# Designing a minibinder for ribosomal RNA large subunit methyltransferase H

Target, ribosomal RNA large subunit methyltransferase H: MKLIVAAVGTRMPDWVETAWDDYAKRLPADCALELREIKPEPRTSGKTPAQMMAAEARRIEAALPAGALRIALDERGRDLTTVGLSQQLEKWRGEGRDVAFLVGGPDGLDAQLKASCGGLIRLSSLTLPHPMVRVLLSEQLYRAWAILTNHPYHRA

Starting binder: SLKEDMAEFRTAAKQAKAKIKVFKKKVKAVKKKLKANGGKDKKLEKKIKKKLYKREDQLDYFQSALKLIKKSLKLAAKELAAKQ

A model of the two together, with the target as the first chain:
Amino acid sequence: MKLIVAAVGTRMPDWVETAWDDYAKRLPADCALELREIKPEPRTSGKTPAQMMAAEARRIEAALPAGALRIALDERGRDLTTVGLSQQLEKWRGEGRDVAFLVGGPDGLDAQLKASCGGLIRLSSLTLPHPMVRVLLSEQLYRAWAILTNHPYHRA
Amino acid sequence: SLKEDMAEFRTAAKQAKAKIKVFKKKVKAVKKKLKANGGKDKKLEKKIKKKLYKREDQLDYFQSALKLIKKSLKLAAKELAAKQ
Repeated sequence: MKLIVAAVGTRMPDWVETAWDDYAKRLPADCALELREIKPEPRTSGKTPAQMMAAEARRIEAALPAGALRIALDERGRDLTTVGLSQQLEKWRGEGRDVAFLVGGPDGLDAQLKASCGGLIRLSSLTLPHPMVRVLLSEQLYRAWAILTNHPYHRA
Repeated sequence: SLKEDMAEFRTAAKQAKAKIKVFKKKVKAVKKKLKANGGKDKKLEKKIKKKLYKREDQLDYFQSALKLIKKSLKLAAKELAAKQ
């Protein structure tokens, strides 16, 4: 089973890669965490936000493995609880399904892509810098794994 | 930019600290109810323990988020300084 984060945004500051790698490296090979950066659509004149999001959605779709369960991150989604995520992780591992978490660009995710997803979650009620979203998600996925495996990290 | 990210991190840290304060109080309140029950009503004890786990999970989330926000702010500040 792979955990994939498909996140719109390339050429991130170095601190993003450093923080991401710190958590991704902690996950075992049978629950590997991968980042797939999606090229943002250029914000040029004549395109609506919906058109830009639709272009980004096509690139997200192209980056996903066949049959992966898709979970969209959206401010209108269900609040993520770490215990809830751990329970979901246990289920997905038992099914052997790859899971892709979709993180949109500045305008968010395309509405049709979100509607096609198997779940919609809100990562945080906090106002976060856009690059922080993928970093926080990596920490939360590792914490959920630590709960599932009773690793001391989740109690610290 | 890095400076904009850092400003947003400081705002997010304030929000996380406020949430931590709220959920610390909620955890304390539920612990009081558990102590007051004293194991007398086993059905009620199960309900209170379930609520306690939920409140502790909420508190833990914001504590972890704050720790990560502070770490990210330090990394961003280091990167900004290195570009001078």

Every structure and change in binding described here is a computed prediction, not a measurement.

## The second helix and the surface around target Trp15

Candidate 1. Could you say whether L68F+L75G is predicted to favour binding relative to the template, meaning the best design so far and initially the starting binder?

Result: No, it is strongly unfavourable. Binder Phe68 keeps leucine's contacts with target Tyr23, Met132, Val135 and Leu136 but loses Glu139. Binder Leu75 rests against target Trp15 and Thr18, whereas glycine only grazes Trp15. Glycine may also loosen the helix, though the two mutations' effects cannot be separated.

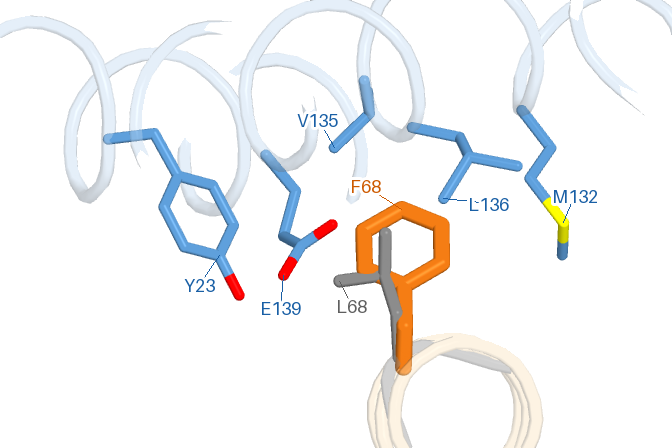
L68F among target Tyr23, Met132, Val135, Leu136 and Glu139, with the old side chain gray, the new one orange and target residues blue. In every panel, a dashed line is a polar contact in that particular model; a bond that most other predictions lack is treated as absent in the text.

Candidate 2. Claim: L75K+E79F and the template are predicted to bind about equally. True or false?

Result: False; predicted binding is far worse. In the template, binder Glu79 lies against target Pro13 and Asp14 and hydrogen-bonds to the backbone of Asp14 and Trp15. Neither new side chain can be placed reliably, but phenylalanine cannot make those bonds, and charged lysine seems a poor substitute for leucine against target Trp15.

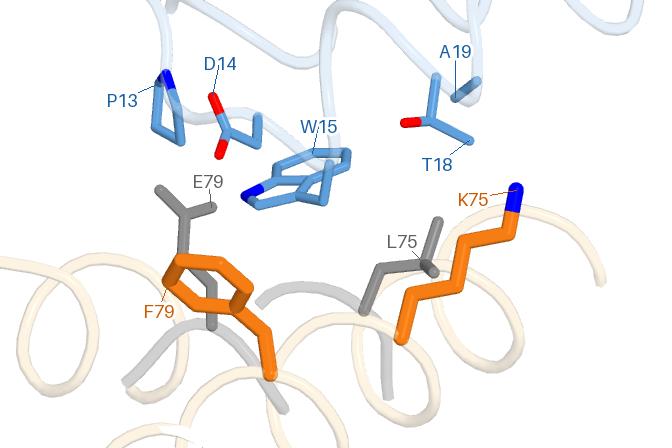
L75K+E79F beside target Pro13, Asp14, Trp15, Thr18 and Ala19.

Candidate 3. What happens to predicted binding with F9H+K71R?

Result: It likely stays put, and the template is kept. Binder His9 touches target Trp15, Pro129 and Met132 as phenylalanine does, while binder Arg71 preserves lysine's salt bridge to target Asp22. Exchanging ring for ring and one positive charge for another appears to conserve what matters.

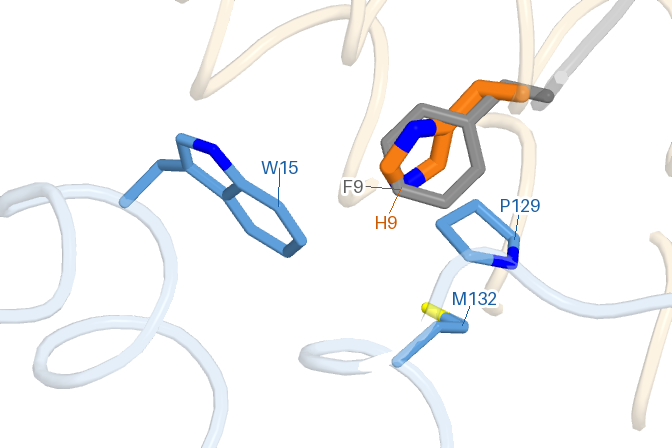
F9H beside target Trp15, Pro129 and Met132.

Candidate 4. Would you expect K71R+L75Y to be favourable for binding?

Result: No, the prediction is unfavourable. Binder Tyr75 adds target Ala19 to leucine's contacts, and binder Arg71 still pairs with target Asp22 but approaches the like-charged Arg26. Since K71R is tolerated in candidate 3, the bulky tyrosine is the likelier cause.

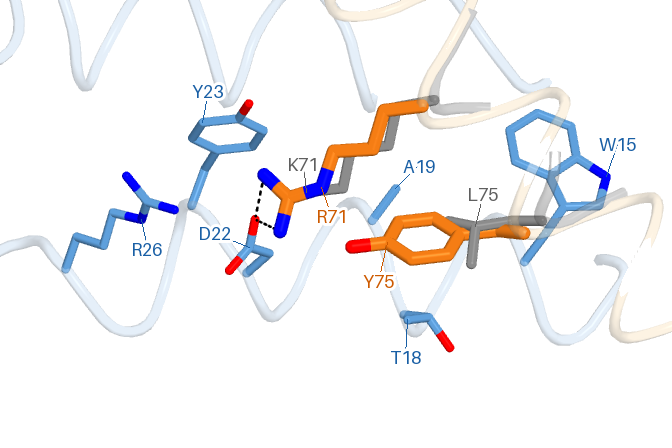
K71R+L75Y near target Trp15, Thr18, Ala19, Asp22 and Arg26.

Candidate 5. Claim: K71R+E79W leaves predicted binding about level with the template. True or false?

Result: False; it is computed to be far worse. The salt bridge to target Asp22 survives, but binder Trp79 merely brushes target Asp14 and gives up glutamate's backbone hydrogen bonds. Packing on target Pro13 and Thr18 also disappears. These losses apparently outweigh a new bond from binder Asp57 to the backbone of target Thr82.

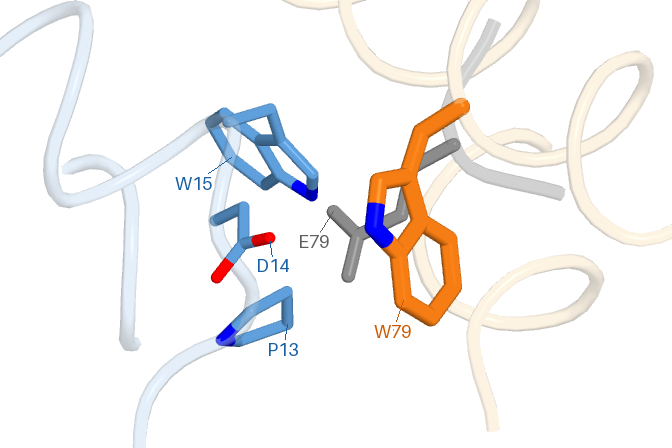
E79W beside target Pro13, Asp14 and Trp15.

## The hydrophobic centre and its rim

Candidate 6. What happens to predicted binding with L68M?

Result: It likely goes down. Binder Met68 still meets target Met132, Val135, Leu136 and Glu139 but no longer Tyr23, although binder Ile69 gains contact with target Met132. Branched leucine probably fills this largely nonpolar site better than slender, flexible methionine.

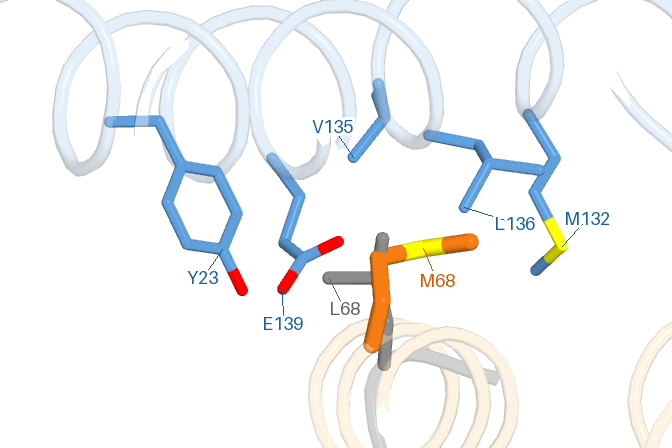
L68M among target Tyr23, Met132, Val135, Leu136 and Glu139.

Candidate 7. Could you say whether E8I+E79I is a favourable change?

Result: No, predicted binding falls sharply. Binder Ile8 retains the contact with target Pro129. Binder Ile79 sits against target Asp14 and Trp15 but cannot hydrogen-bond to their backbone, and both it and binder Leu2 lack the former packing on target Pro13. Nonpolar contact seems unable to replace glutamate's bonds.

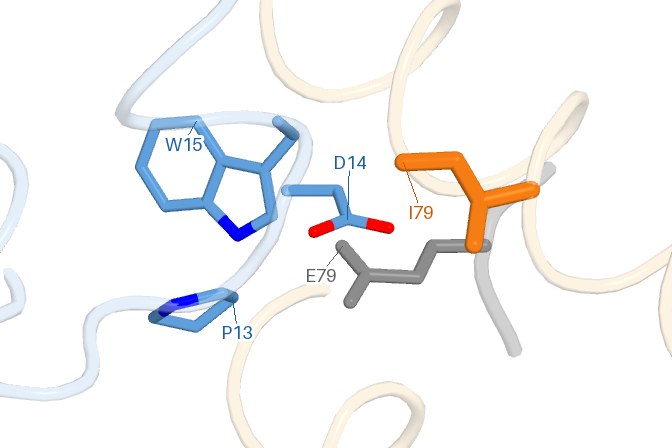
E79I beside target Pro13, Asp14 and Trp15.

Candidate 8. Claim: A65T+S72L and the template are expected to bind about equally. True or false?

Result: False; the candidate is predicted to bind better and becomes the template. Binder Ser72 touches only target Trp15, while leucine also reaches Met132 and Val135. Binder Thr65, like the alanine before it, makes only glancing contact. Elsewhere, binder Asp5 and Ile69 gain packing on target Trp15 and Met132 respectively, while binder Leu2, Ala16 and Ser64 lose contacts. Better filling of the hydrophobic centre by Leu72 is a plausible explanation, but neither mutation is tested alone.

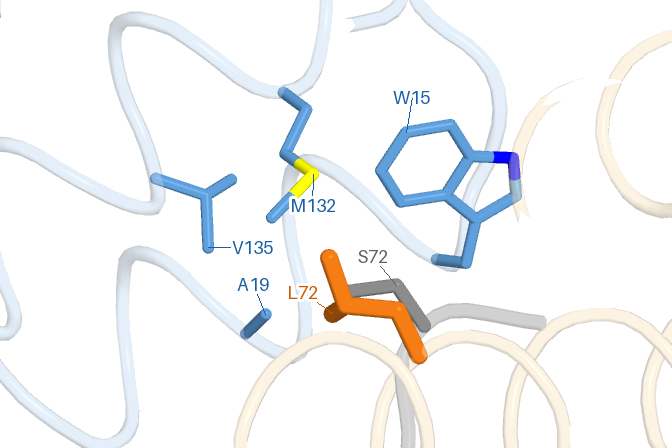
S72L among target Trp15, Ala19, Met132 and Val135.

Candidate 9. What happens to predicted binding when A76Y is added to this template?

Result: It likely goes down. Binder Tyr76 touches target Trp15, as alanine already does, and binder Asp5 loses its packing and hydrogen bond with that tryptophan. The large ring may disturb a spot where a methyl group suffices.

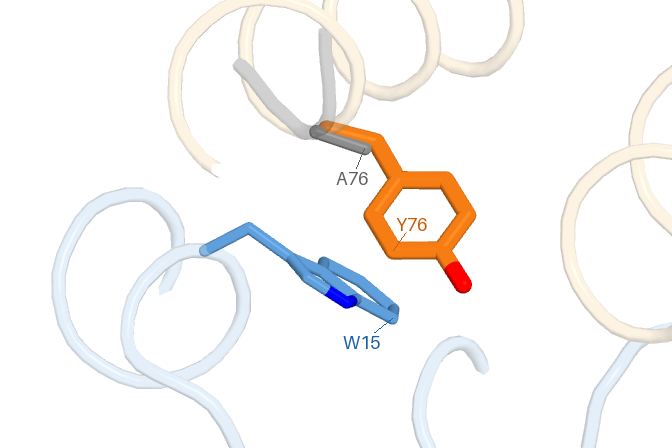
A76Y beside target Trp15.

Candidate 10. May I ask whether L68W+L72W is favourable for binding?

Result: No, it is predicted to be strongly unfavourable. Binder Trp68 abandons leucine's hydrophobic partners for target Glu139 and Tyr153, hydrogen-bonding to the former. Binder Trp72 adds target Ala19 and Leu136, but binder Asp5 loses target Trp15, and binder Lys67 its bond to the backbone of target Ala156. Together the indoles probably overfill the centre.

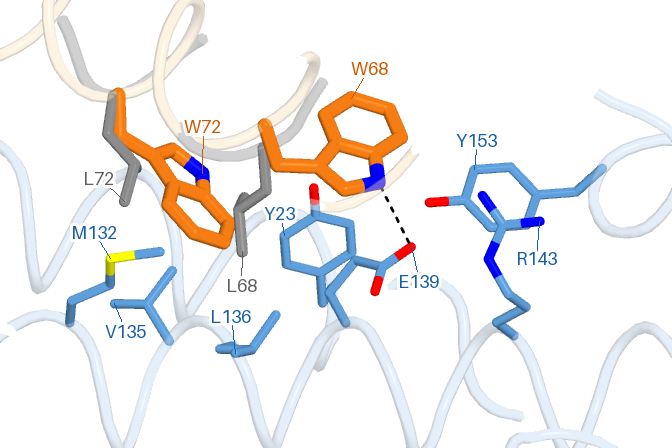
L68W+L72W near target Tyr23, Met132, Val135, Leu136, Glu139 and Tyr153.

## The target's loops and neighbouring helices

Candidate 11. Claim: F62L makes little difference to predicted binding. True or false?

Result: True, and the template stays. Binder Phe62 packs against target Leu126, which leucine only skims. Binder Lys19 gains a hydrogen bond to target Ser125, perhaps offsetting that and the packing lost elsewhere on target Ser124 and Ala19.

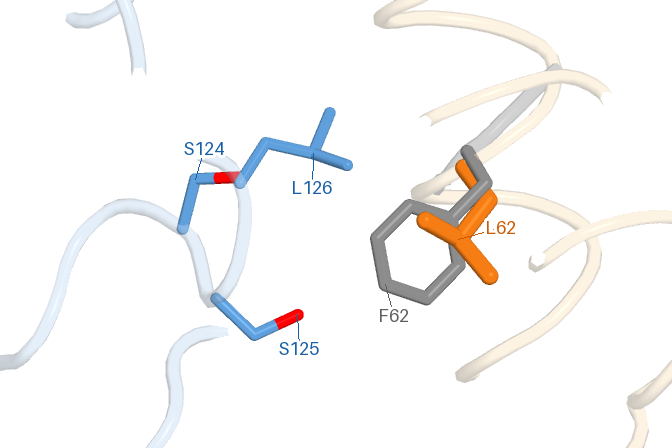
F62L beside target Ser124, Ser125 and Leu126.

Candidate 12. What happens to predicted binding with D5E+E79K?

Result: It likely goes down. Binder Glu5 stays against target Trp15 but lacks aspartate's hydrogen bond. Binder Lys79 turns a like-charge encounter with target Asp14 into a salt bridge, yet forfeits the backbone bonds to Asp14 and Trp15. The lost hydrogen bonds appear to be worth more than the new charge pair.

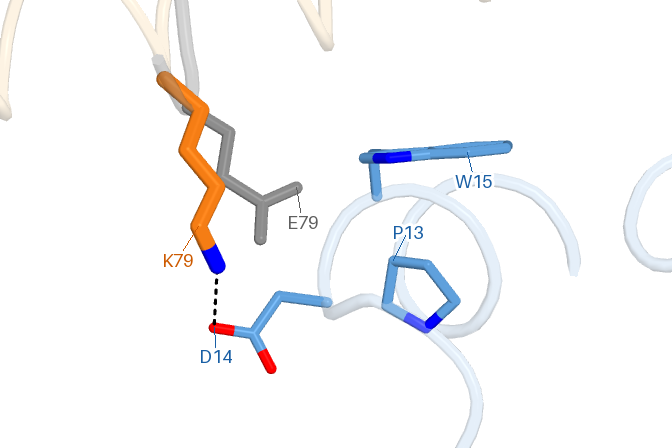
E79K beside target Pro13, Asp14 and Trp15.

Candidate 13. Would you say F9W+A12S is a favourable change?

Result: No, modelled binding is far worse. Binder Trp9 keeps phenylalanine's partners, and binder Ser12 hydrogen-bonds to the backbone of target Thr127, which alanine scarcely reaches. However, binder Asp5 loses target Trp15, and binder Leu68 loses target Met132. The larger ring may displace its neighbours, though serine's share is unknown.

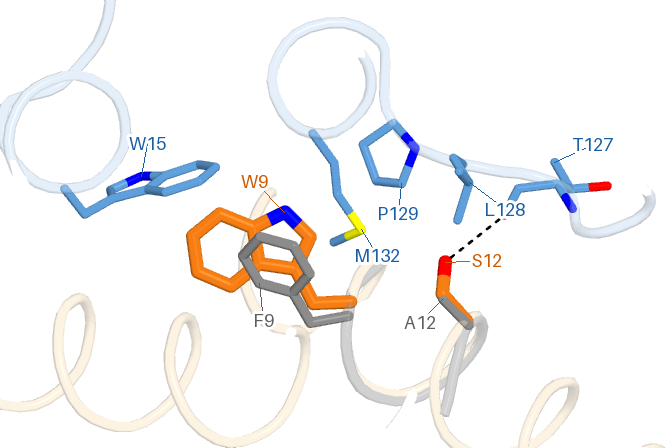
F9W+A12S near target Trp15, Thr127, Leu128, Pro129 and Met132.

Candidate 14. Claim: S64E and the template are predicted to bind about equally. True or false?

Result: True, and the mutation is not carried forward. Binder Ser64 hydrogen-bonds to target Gln140 in this template. Glutamate instead forms a salt bridge with target Arg143 while approaching the negative Glu139, so gains and costs may cancel.

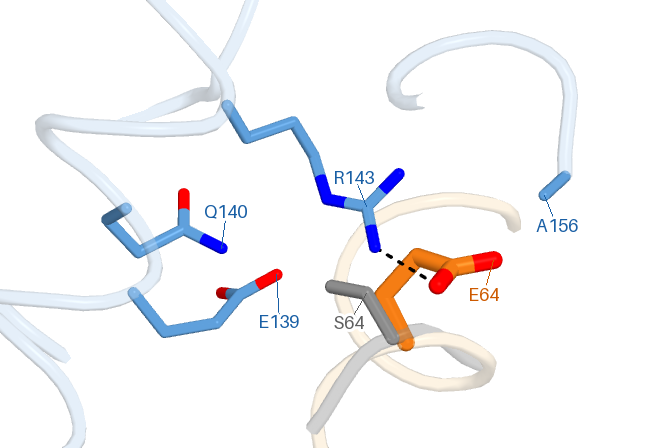
S64E among target Glu139, Gln140, Arg143 and Ala156.

Candidate 15. What happens to predicted binding with Y61D?

Result: It likely goes up, and this candidate becomes the template. Binder Tyr61 lies against target Ser124 and Gln140 and bonds to the backbone of Leu123. Aspartate changes partners, touching target Thr81 and hydrogen-bonding to the backbone and side chain of Thr82. A short carboxylate plausibly suits the exposed donors at the start of that target helix. Binder Ser64 also regains a bond to target Arg143, and binder Thr65 settles against target Leu126.

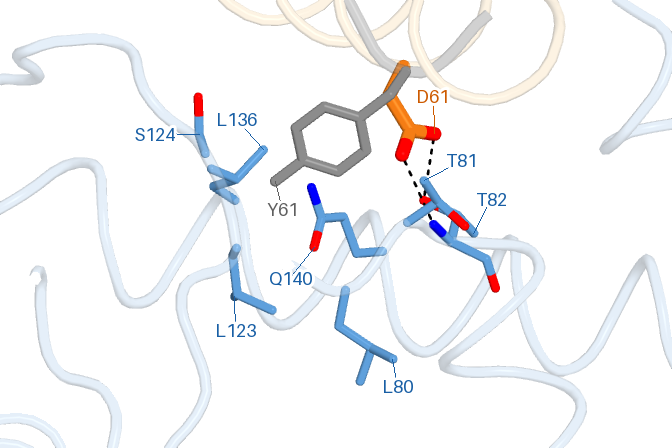
Y61D near target Thr81, Thr82, Leu123, Ser124 and Gln140.

## Around target Trp15 and Met132

Candidate 16. Could you say whether I69W+E79W is favourable for binding?

Result: No, the prediction is strongly unfavourable. Binder Trp69 adds target Leu128 to isoleucine's contact with Met132, but binder Leu68 loses target Met132 and Val135, suggesting crowding. Binder Trp79 touches target Asp14 without making glutamate's backbone bonds. Either mutation could contribute.

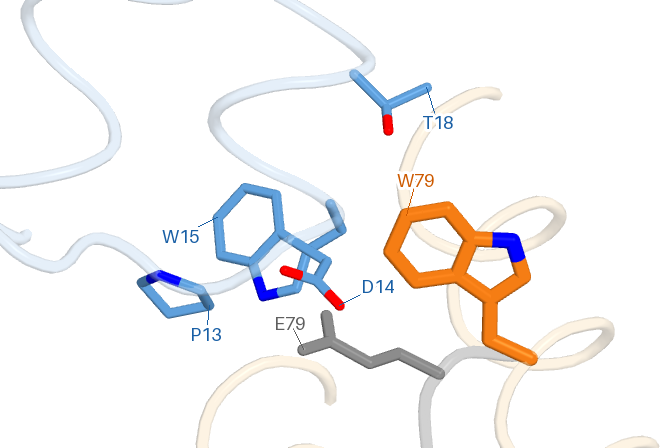
E79W beside target Pro13, Asp14, Trp15 and Thr18.

Candidate 17. Claim: F9W+D57P roughly matches the template in predicted binding. True or false?

Result: False; it is expected to bind worse. Binder Pro57 keeps aspartate's contacts with target Thr81 and Val83, though proline may strain the helix. Binder Trp9 also keeps its partners, but binder Asp5 and Leu68 suffer the same losses as in candidate 13, again suggesting that tryptophan is too large here.

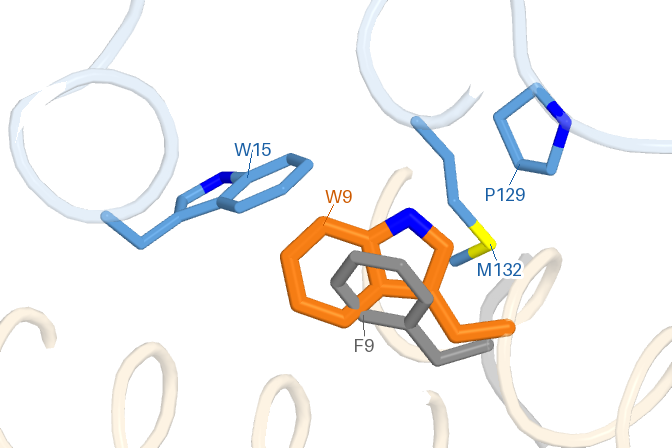
F9W beside target Trp15, Pro129 and Met132.

Candidate 18. What happens to predicted binding with F62D+L72F?

Result: It likely goes down. Binder Asp62 gives up target Leu126 and finds no lasting partner. Binder Phe72 adds target Ala19, but binder Asp5 loses target Trp15, and binder Gln15 its bond to the backbone of target Thr127. Lost nonpolar packing and extra central bulk may both matter, despite some contacts gained elsewhere.

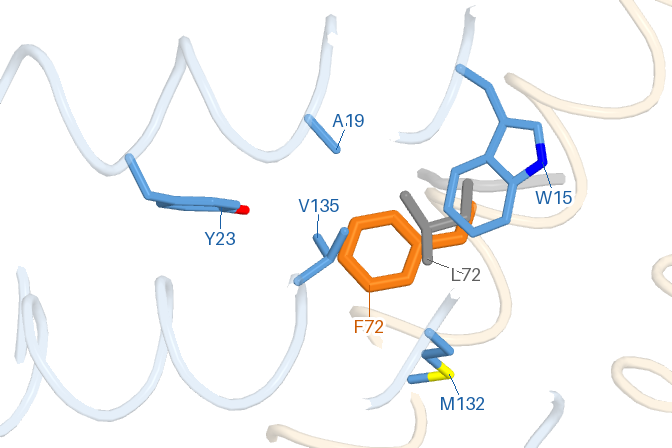
L72F among target Trp15, Ala19, Tyr23, Met132 and Val135.

## The whole interface

The best design is candidate 15, which carries Y61D+A65T+S72L. It is predicted to bind far better than the starting binder, and its interface is modelled with confidence.

Final binder: SLKEDMAEFRTAAKQAKAKIKVFKKKVKAVKKKLKANGGKDKKLEKKIKKKLYKREDQLDDFQSTLKLIKKLLKLAAKELAAKQ

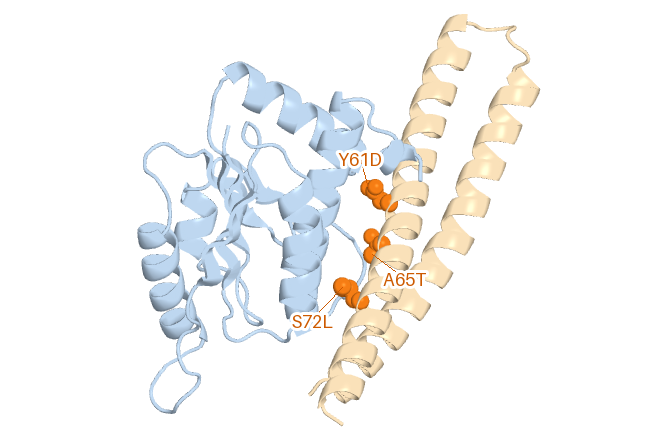
The final complex, with the target pale blue, the binder pale orange and the side chains of Y61D+A65T+S72L as orange spheres.

The predictions favour medium-sized hydrophobic side chains over target Trp15, Tyr23, Met132, Val135 and Leu136. That means leucine at binder positions 68, 72 and 75, supported by Ile69, a small Ala76 and a ring of phenylalanine's size at 9. Binder Thr65 and either phenylalanine or leucine at 62 suit the area around target Leu126.

Around this centre they favour carboxylates that accept hydrogen bonds: binder Glu79 at the backbone of target Asp14 and Trp15, binder Asp61 at target Thr82, and binder Asp5 at target Trp15. Lysine or arginine at binder position 71 can pair with target Asp22.

The predictions argue against methionine at binder position 68 and tyrosine at 76. On the less direct evidence of paired mutations, they also disfavour replacing binder Glu79 or Leu75, putting aspartate at 62, and introducing bulkier aromatics at 9, 68, 69 or 72, even when the larger side chain touches more of the target.